Designing a nanobody against HP1

The target is HP1: MQIYYSDGFYIDDIHGEKIPAEAVAISQDKYIELLNGQAQGKQIISNKQGEPVLIELQPSPAHELNLDTLKWEISPEKQTVLLTEKRNRLIEQIDSHAATIYSTWTRFESEYRERQAAAEAYKSVNYEGDCSRYITDFAKRAGLNNKAATDLILVQAAGLEKLQVELANQRMRKYELKAHNLTLEQLQSIHDDIINKMDNLMEAYQNG

The starting nanobody, numbered sequentially along its chain: EVQLVESGGGLVQAGGSLRLSCVASGITGLSDAMAWYRQPPGNERDWVATIEGDETGYADSVKGRFTVSRDNAKNTLYLQMNSLEPEDTATYYCWDYENDIWGQGTLVTVSS

A model of the two together, with the target as the first chain:
Amino acid sequence: MQIYYSDGFYIDDIHGEKIPAEAVAISQDKYIELLNGQAQGKQIISNKQGEPVLIELQPSPAHELNLDTLKWEISPEKQTVLLTEKRNRLIEQIDSHAATIYSTWTRFESEYRERQAAAEAYKSVNYEGDCSRYITDFAKRAGLNNKAATDLILVQAAGLEKLQVELANQRMRKYELKAHNLTLEQLQSIHDDIINKMDNLMEAYQNG
Amino acid sequence: EVQLVESGGGLVQAGGSLRLSCVASGITGLSDAMAWYRQPPGNERDWVATIEGDETGYADSVKGRFTVSRDNAKNTLYLQMNSLEPEDTATYYCWDYENDIWGQGTLVTVSS
């Protein structure tokens, strides 16, 4: 019983002259090997000599089959492209994440500045004389006298300023991604640390 | 042709200060984003500080001790290093983002 391969298996006792002329004769041991590999989820292809061989399924769209080694590889050129694309995307994500956090207070930024300026002015005159409505309205809602309200406004303004400075510094860490010899995993790890620290800074500010 | 030349390195005792300079020579001034990196003996080059427009950023290990600044009229980038520690011992490099150009480095040695 002779077995042949040409985009499928043929047996001379069964298929006779219907066997393609280009079909390659294979041993019974090879036939069993190929069938066992298929059952395990591998695929059969013809090598450069027309002989059937087993290969793994393509691991990802970025992989190319090396017909000399019969292994799936990402070329050095394609690896460089993938690394560059990931680096750029992660840097953009860091900037976008910071912008999203900043949007939380930019809607009312002038109100926050005017209230802070009023508090600074009142403190600079030792809490004496006329007091801005920015302070007196805040004090009324908070159940505080004008001095205590002024001090609280300044504490809150300092807290927001500290948050803004710390977030800007975390955004500037995007330049860590431009260091030499970083892997895809290291790029992702640095990005994730930056994002986590931004989120932790925002969470601490909101809860304080 | 743009070249970056660092200077101001040397031997300093722990707790001391140094100011590094990076002078750009050639026809192009400093880029909007300029950075300092350092390479400790036997290690990879690490980011230290960046100035990008009006914003600055620092690695956690130097934050509060180091200050990056620039003088565009002199085409010079500065790194003021205060409260130096032995762990700050490294070769310090200036980096120009747009041109992807590095200086040759200046050695800082911090002794205990």

All structures here are computed, and every statement about binding is a prediction drawn from a modeled interface, not a measurement.

The starting design is the first template, the design that variants are made from and compared with. We begin with E52N, in the binder's CDR2. E52 forms salt bridges with the target's R171 and K174, rests against M172 and hydrogen bonds to Y175. The E52N variant is predicted to bind the target far worse. It has no reliable modeled pose. Asparagine is shorter and uncharged, so the likely cause is the loss of a carboxylate that reaches the basic side chains.

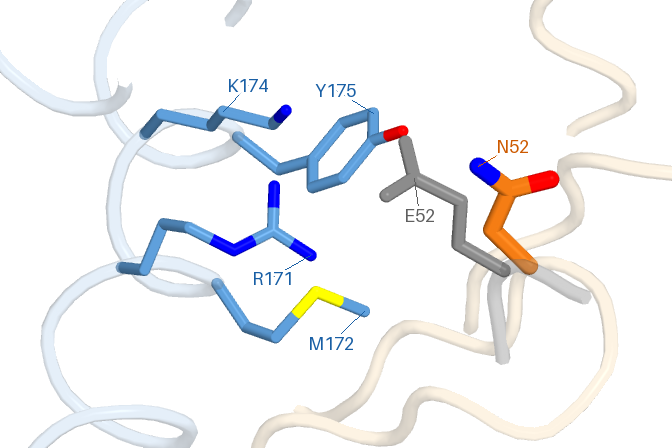
E52N, with the variant laid onto the earlier design's pose near the target's R171, M172, K174 and Y175; close-ups show the old side chain in gray, the new one in orange and target residues in blue. Dashes in these pictures mark polar contacts in a single prediction; a bond that most other predictions lack is treated as absent in the text.

G57Y replaces a CDR2 glycine that only grazes the target's N169 and M172. In the model, this edit seems strongly unfavorable to binding. No dependable pose emerges. There may be no room for a large side chain here, or the loop may need a backbone shape that glycine adopts most easily.

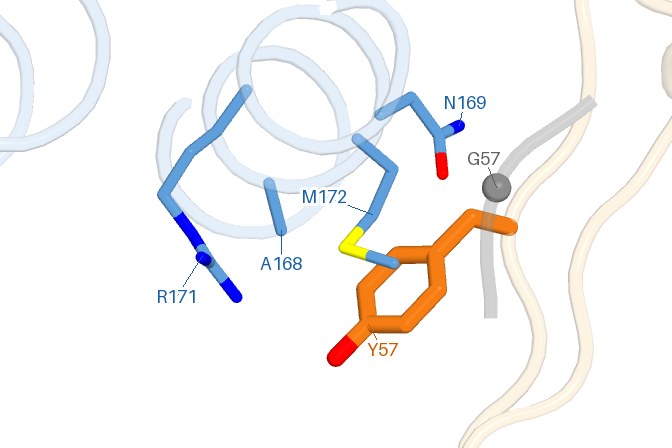
G57Y beside the target's A168, N169, R171 and M172.

The next variant pairs G29R with E52D. G29, in CDR1, has no stable contact with the target, while E52 pairs with its R171 and K174. Predicted binding trails that of the template, and the pose is uncertain. Aspartate keeps the charge but is one carbon shorter, so it may not reach its partners, although G29R could also contribute.

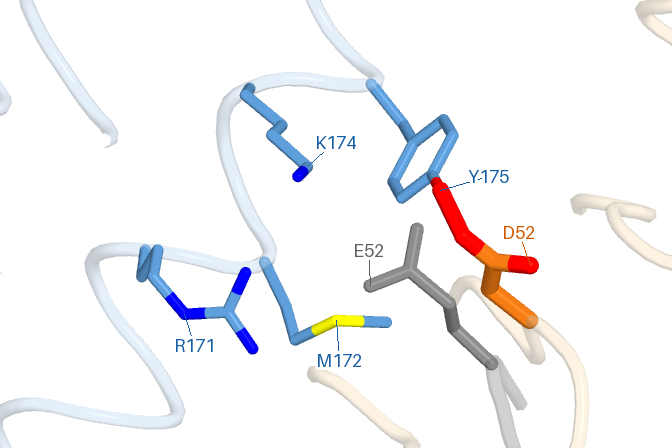
E52D near the target's R171, M172, K174 and Y175.

E52K and W95E change both the binder's salt-bridging glutamate and a CDR3 tryptophan that lies against the target's Y175 and K178. The variant shows greatly reduced binding in the prediction. The model cannot place it with confidence. Lysine would face like charges, and glutamate lacks tryptophan's broad packing surface, so either edit could be responsible.

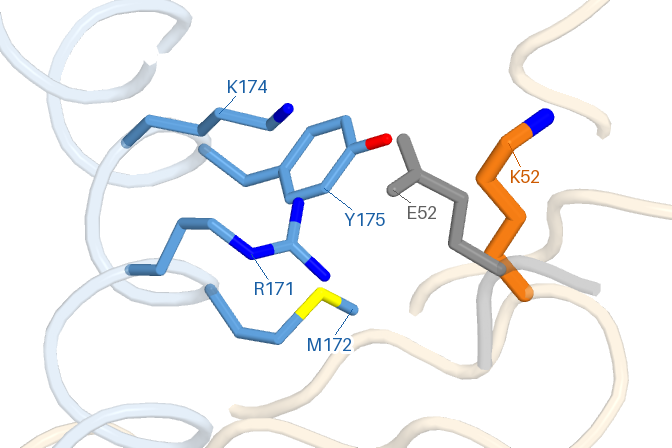
E52K near the target's R171, M172, K174 and Y175.

E52L and T56L put leucines into CDR2, replacing the partner of the target's R171 and K174 and a threonine that just brushes N169 and M172. Against the target, this variant is predicted to perform far worse than the template. Its pose is unresolved. Leucine might pack against methionine but cannot form salt bridges, a plausible explanation that leaves the effect of T56L unknown.

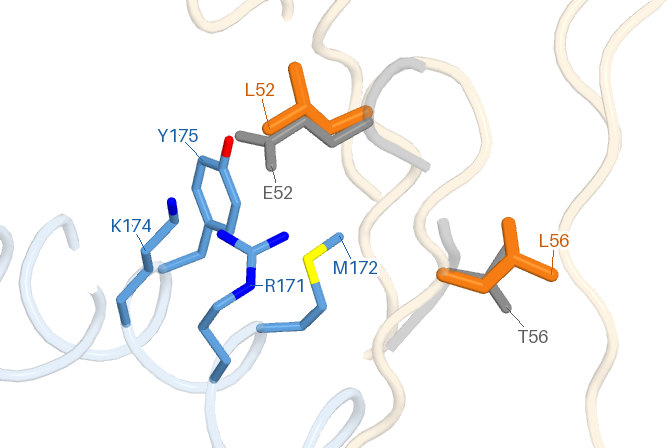
E52L and T56L, with the variant laid onto the earlier design's pose near the target's R171, M172, K174 and Y175.

Now consider A33P with Y97D. A33 in CDR1 touches the target's Y175, and Y97 in CDR3 lies against Y175 and K178. This variant is predicted to bind far better, and it becomes the template. P33 keeps the contact with Y175, D97 forms a salt bridge with K178, and the binder's R45 now rests against the target's H180. Proline may stiffen the loop beside the aromatic ring, while aspartate offers lysine a polar partner. Because the edits arrive together, we cannot divide the credit.

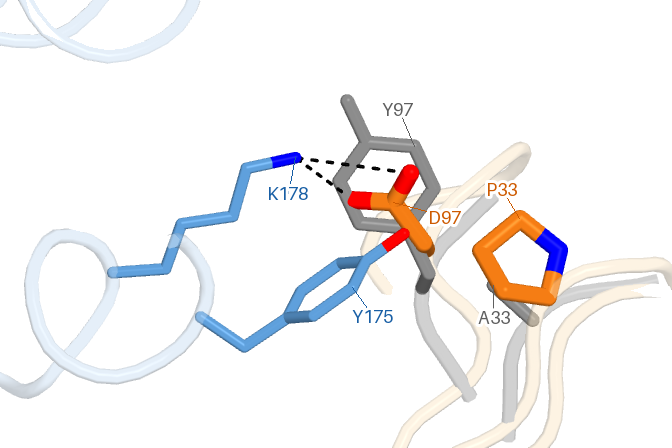
Y97D and A33P beside the target's Y175 and K178.

T56V swaps a hydroxyl for a methyl group on a binder residue in slight contact with the target's N169 and M172. This edit seems inconsequential for predicted binding, and the template keeps T56. Valine touches the same residues just as lightly, suggesting that the hydroxyl does little at the interface.

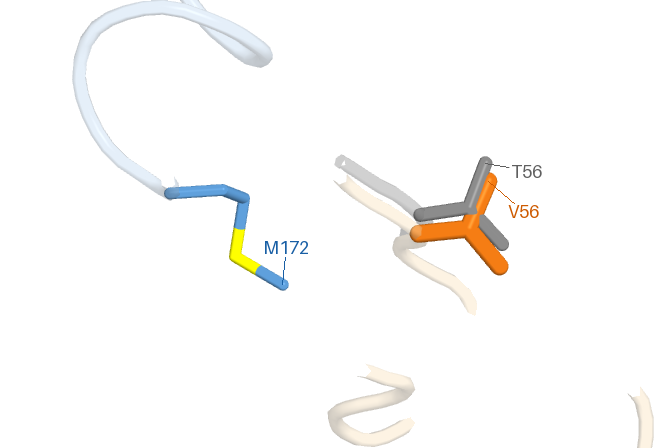
T56V beside the target's M172.

G29S, P33A and G57Y come together. In the binder, G29 has no lasting target contact, P33 rests on the target's Y175, and G57 skims N169 and M172. Predicted binding falls far behind that of the template, with no trustworthy pose. G57Y was very damaging alone and could account for this, so we learn little about the other two edits.

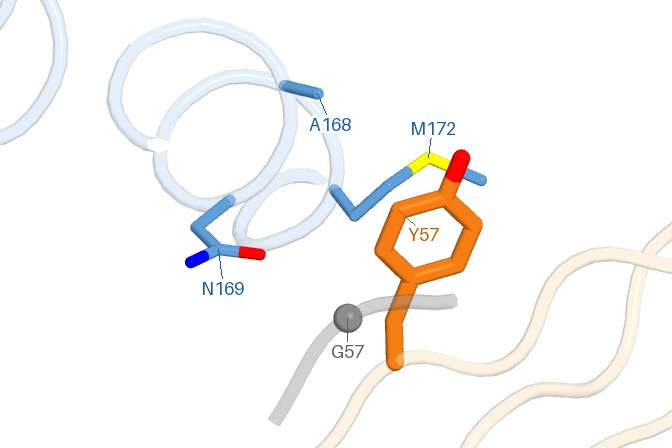
G57Y beside the target's A168, N169 and M172.

Next are E52M and Y58F. In this template, E52 forms a salt bridge with the target's R171 and contacts M172 and Y175, while the backbone of Y58 hydrogen bonds to N169. The variant shows sharply reduced predicted binding and no settled pose. Phenylalanine can make the same backbone bond, so suspicion falls on methionine, which has length but no charge.

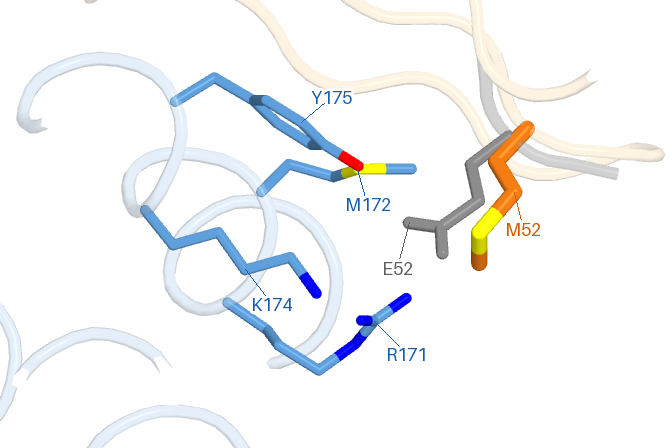
E52M, with the variant laid onto the earlier design's pose near the target's R171, M172, K174 and Y175.

E52S and D97N neutralize the binder's partners for the target's R171 and K178, respectively. This variant is expected to perform far worse than the template. The model finds no convincing pose. Serine is short and neutral, so the result fits the earlier losses at position 52 and cannot tell us what D97N does.

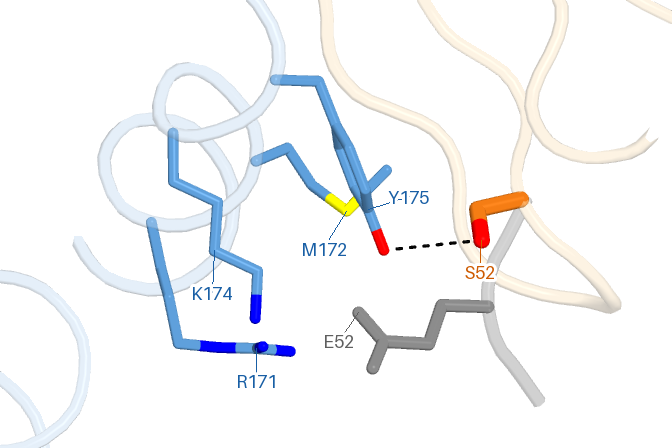
E52S near the target's R171, M172, K174 and Y175.

D97A, on its own, trims the binder's partner for the target's K178 to a methyl group. The D97A variant is predicted to bind worse. A97 makes no consistent target contact. The binder's Y37 also loses contact with the target's A179, and its W102 with H180, although its K63 gains a salt bridge with E166. A polar side chain near K178 may help seat this edge of the interface, but alanine removes charge, polarity and size at once.

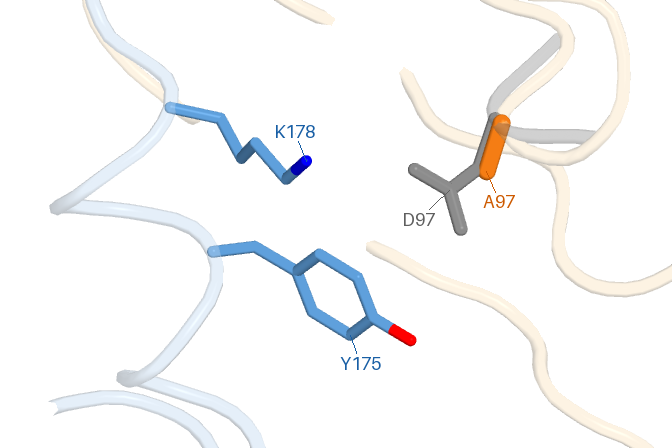
D97A near the target's Y175 and K178.

E55A and D97E alter the binder's salt bridges to the target's R171 and K178, respectively. In the model, the pair seems highly unfavorable to binding. E97 still pairs with K178, whereas A55 gives up R171 and lies against M172. The lost charge at position 55 is the likelier cause, though the longer side chain at 97 may also cost something.

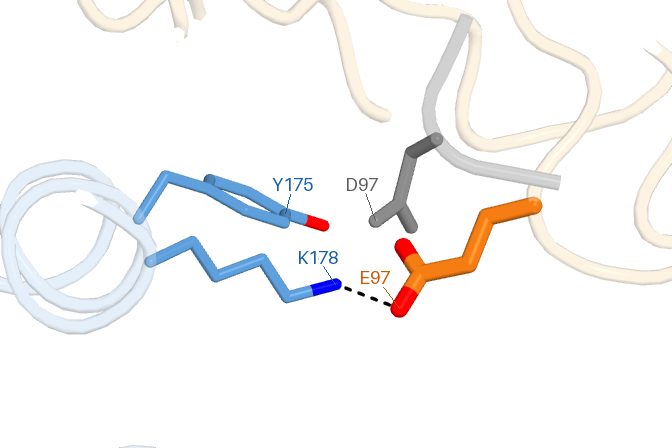
D97E near the target's Y175 and K178.

E52D and D97Y shorten the binder's partner for the target's R171 and return its partner for K178 to the starting tyrosine. Predicted binding lags far behind that of the template, and the pose is unreliable. Aspartate may again fall short at position 52, but this variant also undoes one of the edits that produced the template.

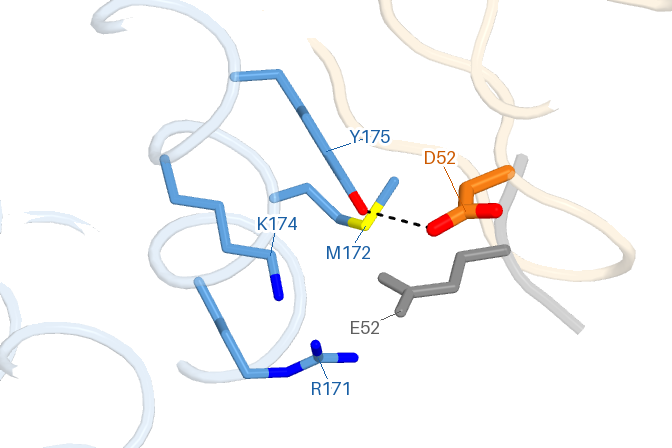
E52D near the target's R171, M172, K174 and Y175.

E52Y and G57R bring large side chains into CDR2, replacing the glutamate paired with the target's R171 and the glycine near N169 and M172. The variant shows much weaker binding in the prediction, with no credible pose. Lost charge and crowding are both plausible, since each position has already proved sensitive to a single edit.

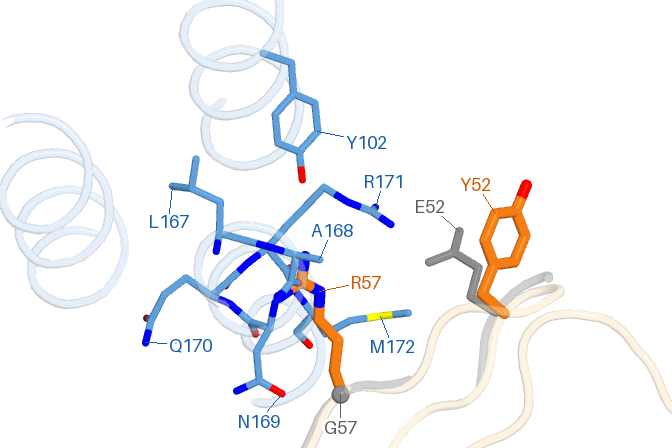
E52Y and G57R, with the variant laid onto the earlier design's pose near the target's Y102 and residues L167 through M172.

T50A shrinks a CDR2 residue that sits against the target's M172 and Y175. Against the target, the T50A variant is predicted to perform better, and it becomes the template. A50 keeps the contact with Y175 but no longer packs against M172. The contacts alone do not explain the gain. Perhaps a small nonpolar side chain fits this spot without the cost of burying a hydroxyl.

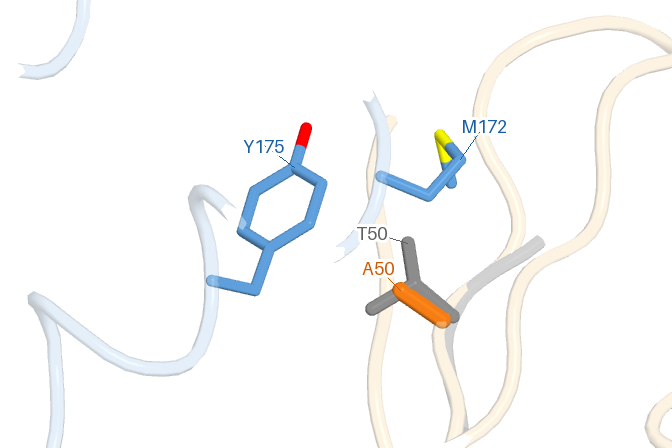
T50A beside the target's M172 and Y175.

The next variant combines I51L, Y58V and D97N. In the binder, I51 lightly touches the target's M172, the backbone of Y58 bonds to N169, and D97 pairs with K178. The variant is predicted to bind better, and all three edits enter the template.

L51 still only brushes M172, and V58 keeps the backbone bond, which needs no aromatic ring. N97 gives up the salt bridge and just grazes Y175 and K178. Elsewhere, the binder's A50 now packs against M172 and its E55 hydrogen bonds to the target's Y102, while its E52 comes near the like-charged target residue D95 and its Y37 loses A179. A subtle reseating of CDR2 may explain the gain, but no single edit can claim it. The salt bridge at position 97 is evidently dispensable in this setting.

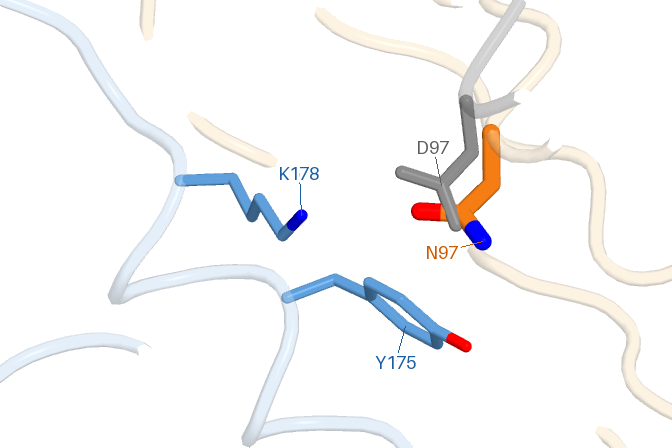
D97N near the target's Y175 and K178.

G57K puts a long, positive side chain on the binder where glycine barely meets the target's N169 and M172. This edit seems very unfavorable to predicted binding. K57 packs against the target's E176 and forms a salt bridge with it, but the pose shifts. The binder's W47 gains contact with K178 and its E55 with M172, while its P33 and Y37 lose their contacts with Y175 and its E44 loses a hydrogen bond to N181. As with tyrosine and arginine, the side chain probably does not fit the original arrangement, and a new salt bridge does not make up for that.

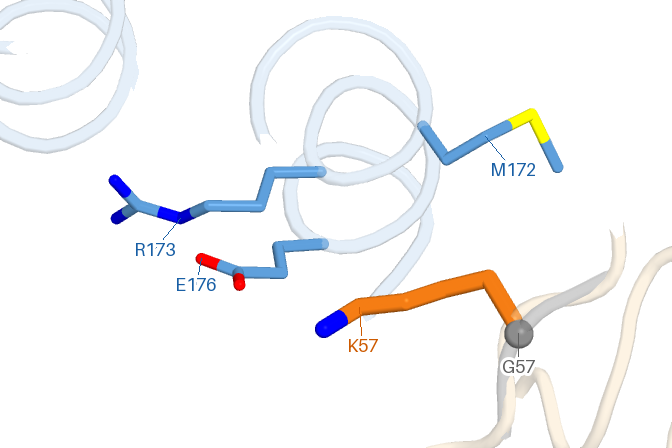
G57K, with the old binder laid onto the new pose near the target's M172, R173 and E176.

E52I and W95V introduce branched nonpolar side chains into the binder. Here E52 pairs with the target's R171 and K174, contacts M172 and Y175 and lies near D95, while the binder's W95 rests against Y175 and K178. Predicted binding falls far below that of the template, and no firm pose is found. Losing the carboxylate could be enough, though the smaller packing surface at position 95 may add to the damage.

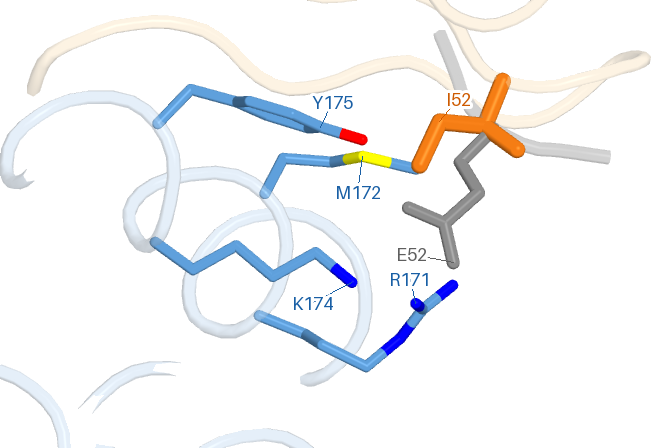
E52I near the target's R171, M172, K174 and Y175.

The best design overall carries A33P, T50A, I51L, Y58V and Y97N. It is predicted to bind far better than the starting design, and its interface is modeled with confidence.

Its sequence is: EVQLVESGGGLVQAGGSLRLSCVASGITGLSDPMAWYRQPPGNERDWVAALEGDETGVADSVKGRFTVSRDNAKNTLYLQMNSLEPEDTATYYCWDNENDIWGQGTLVTVSS

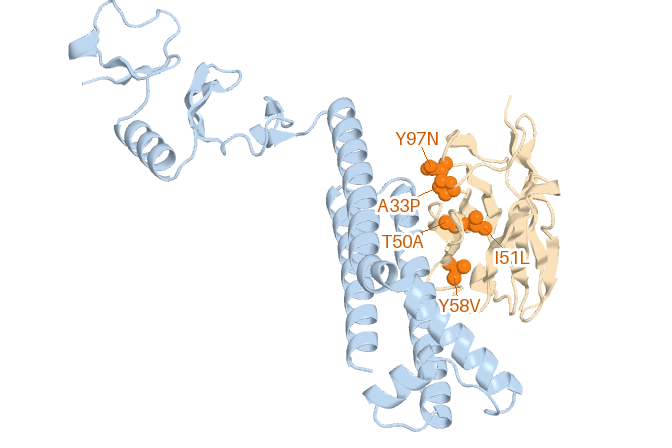
The whole final complex, with the target in pale blue, the binder in pale orange and the side chains that differ from the start as orange spheres.

What does HP1 want from a binder? The predictions favor acidic side chains facing the target's R171 and K174. Keep the binder's E52, since every variant that changes it fares worse, even with aspartate. E55, which pairs with R171 and bonds to the target's Y102, is also worth keeping, although it was only changed alongside another edit.

Around the target's M172 and Y175, the predictions favor close, nonpolar packing: a small alanine at binder position 50, with P33, W47 and W95 against the tyrosine. The binder's framework extends the interface, with Y37 bonding to the backbone of Y175, E44 and R45 meeting N181 and H180, and D60 and K63 pairing with K197 and E166. Those framework residues were never edited, so their importance is inferred from contacts alone.

Near the target's K178, the favored designs carry a small polar residue, aspartate or asparagine, at binder position 97. Position 56 accepts valine, and position 58 can use valine because its hydrogen bond comes from the backbone. The predictions argue against shortening, neutralizing or reversing the charge of E52, trimming position 97 to alanine, and replacing G57 with a large side chain, even one that gains a salt bridge.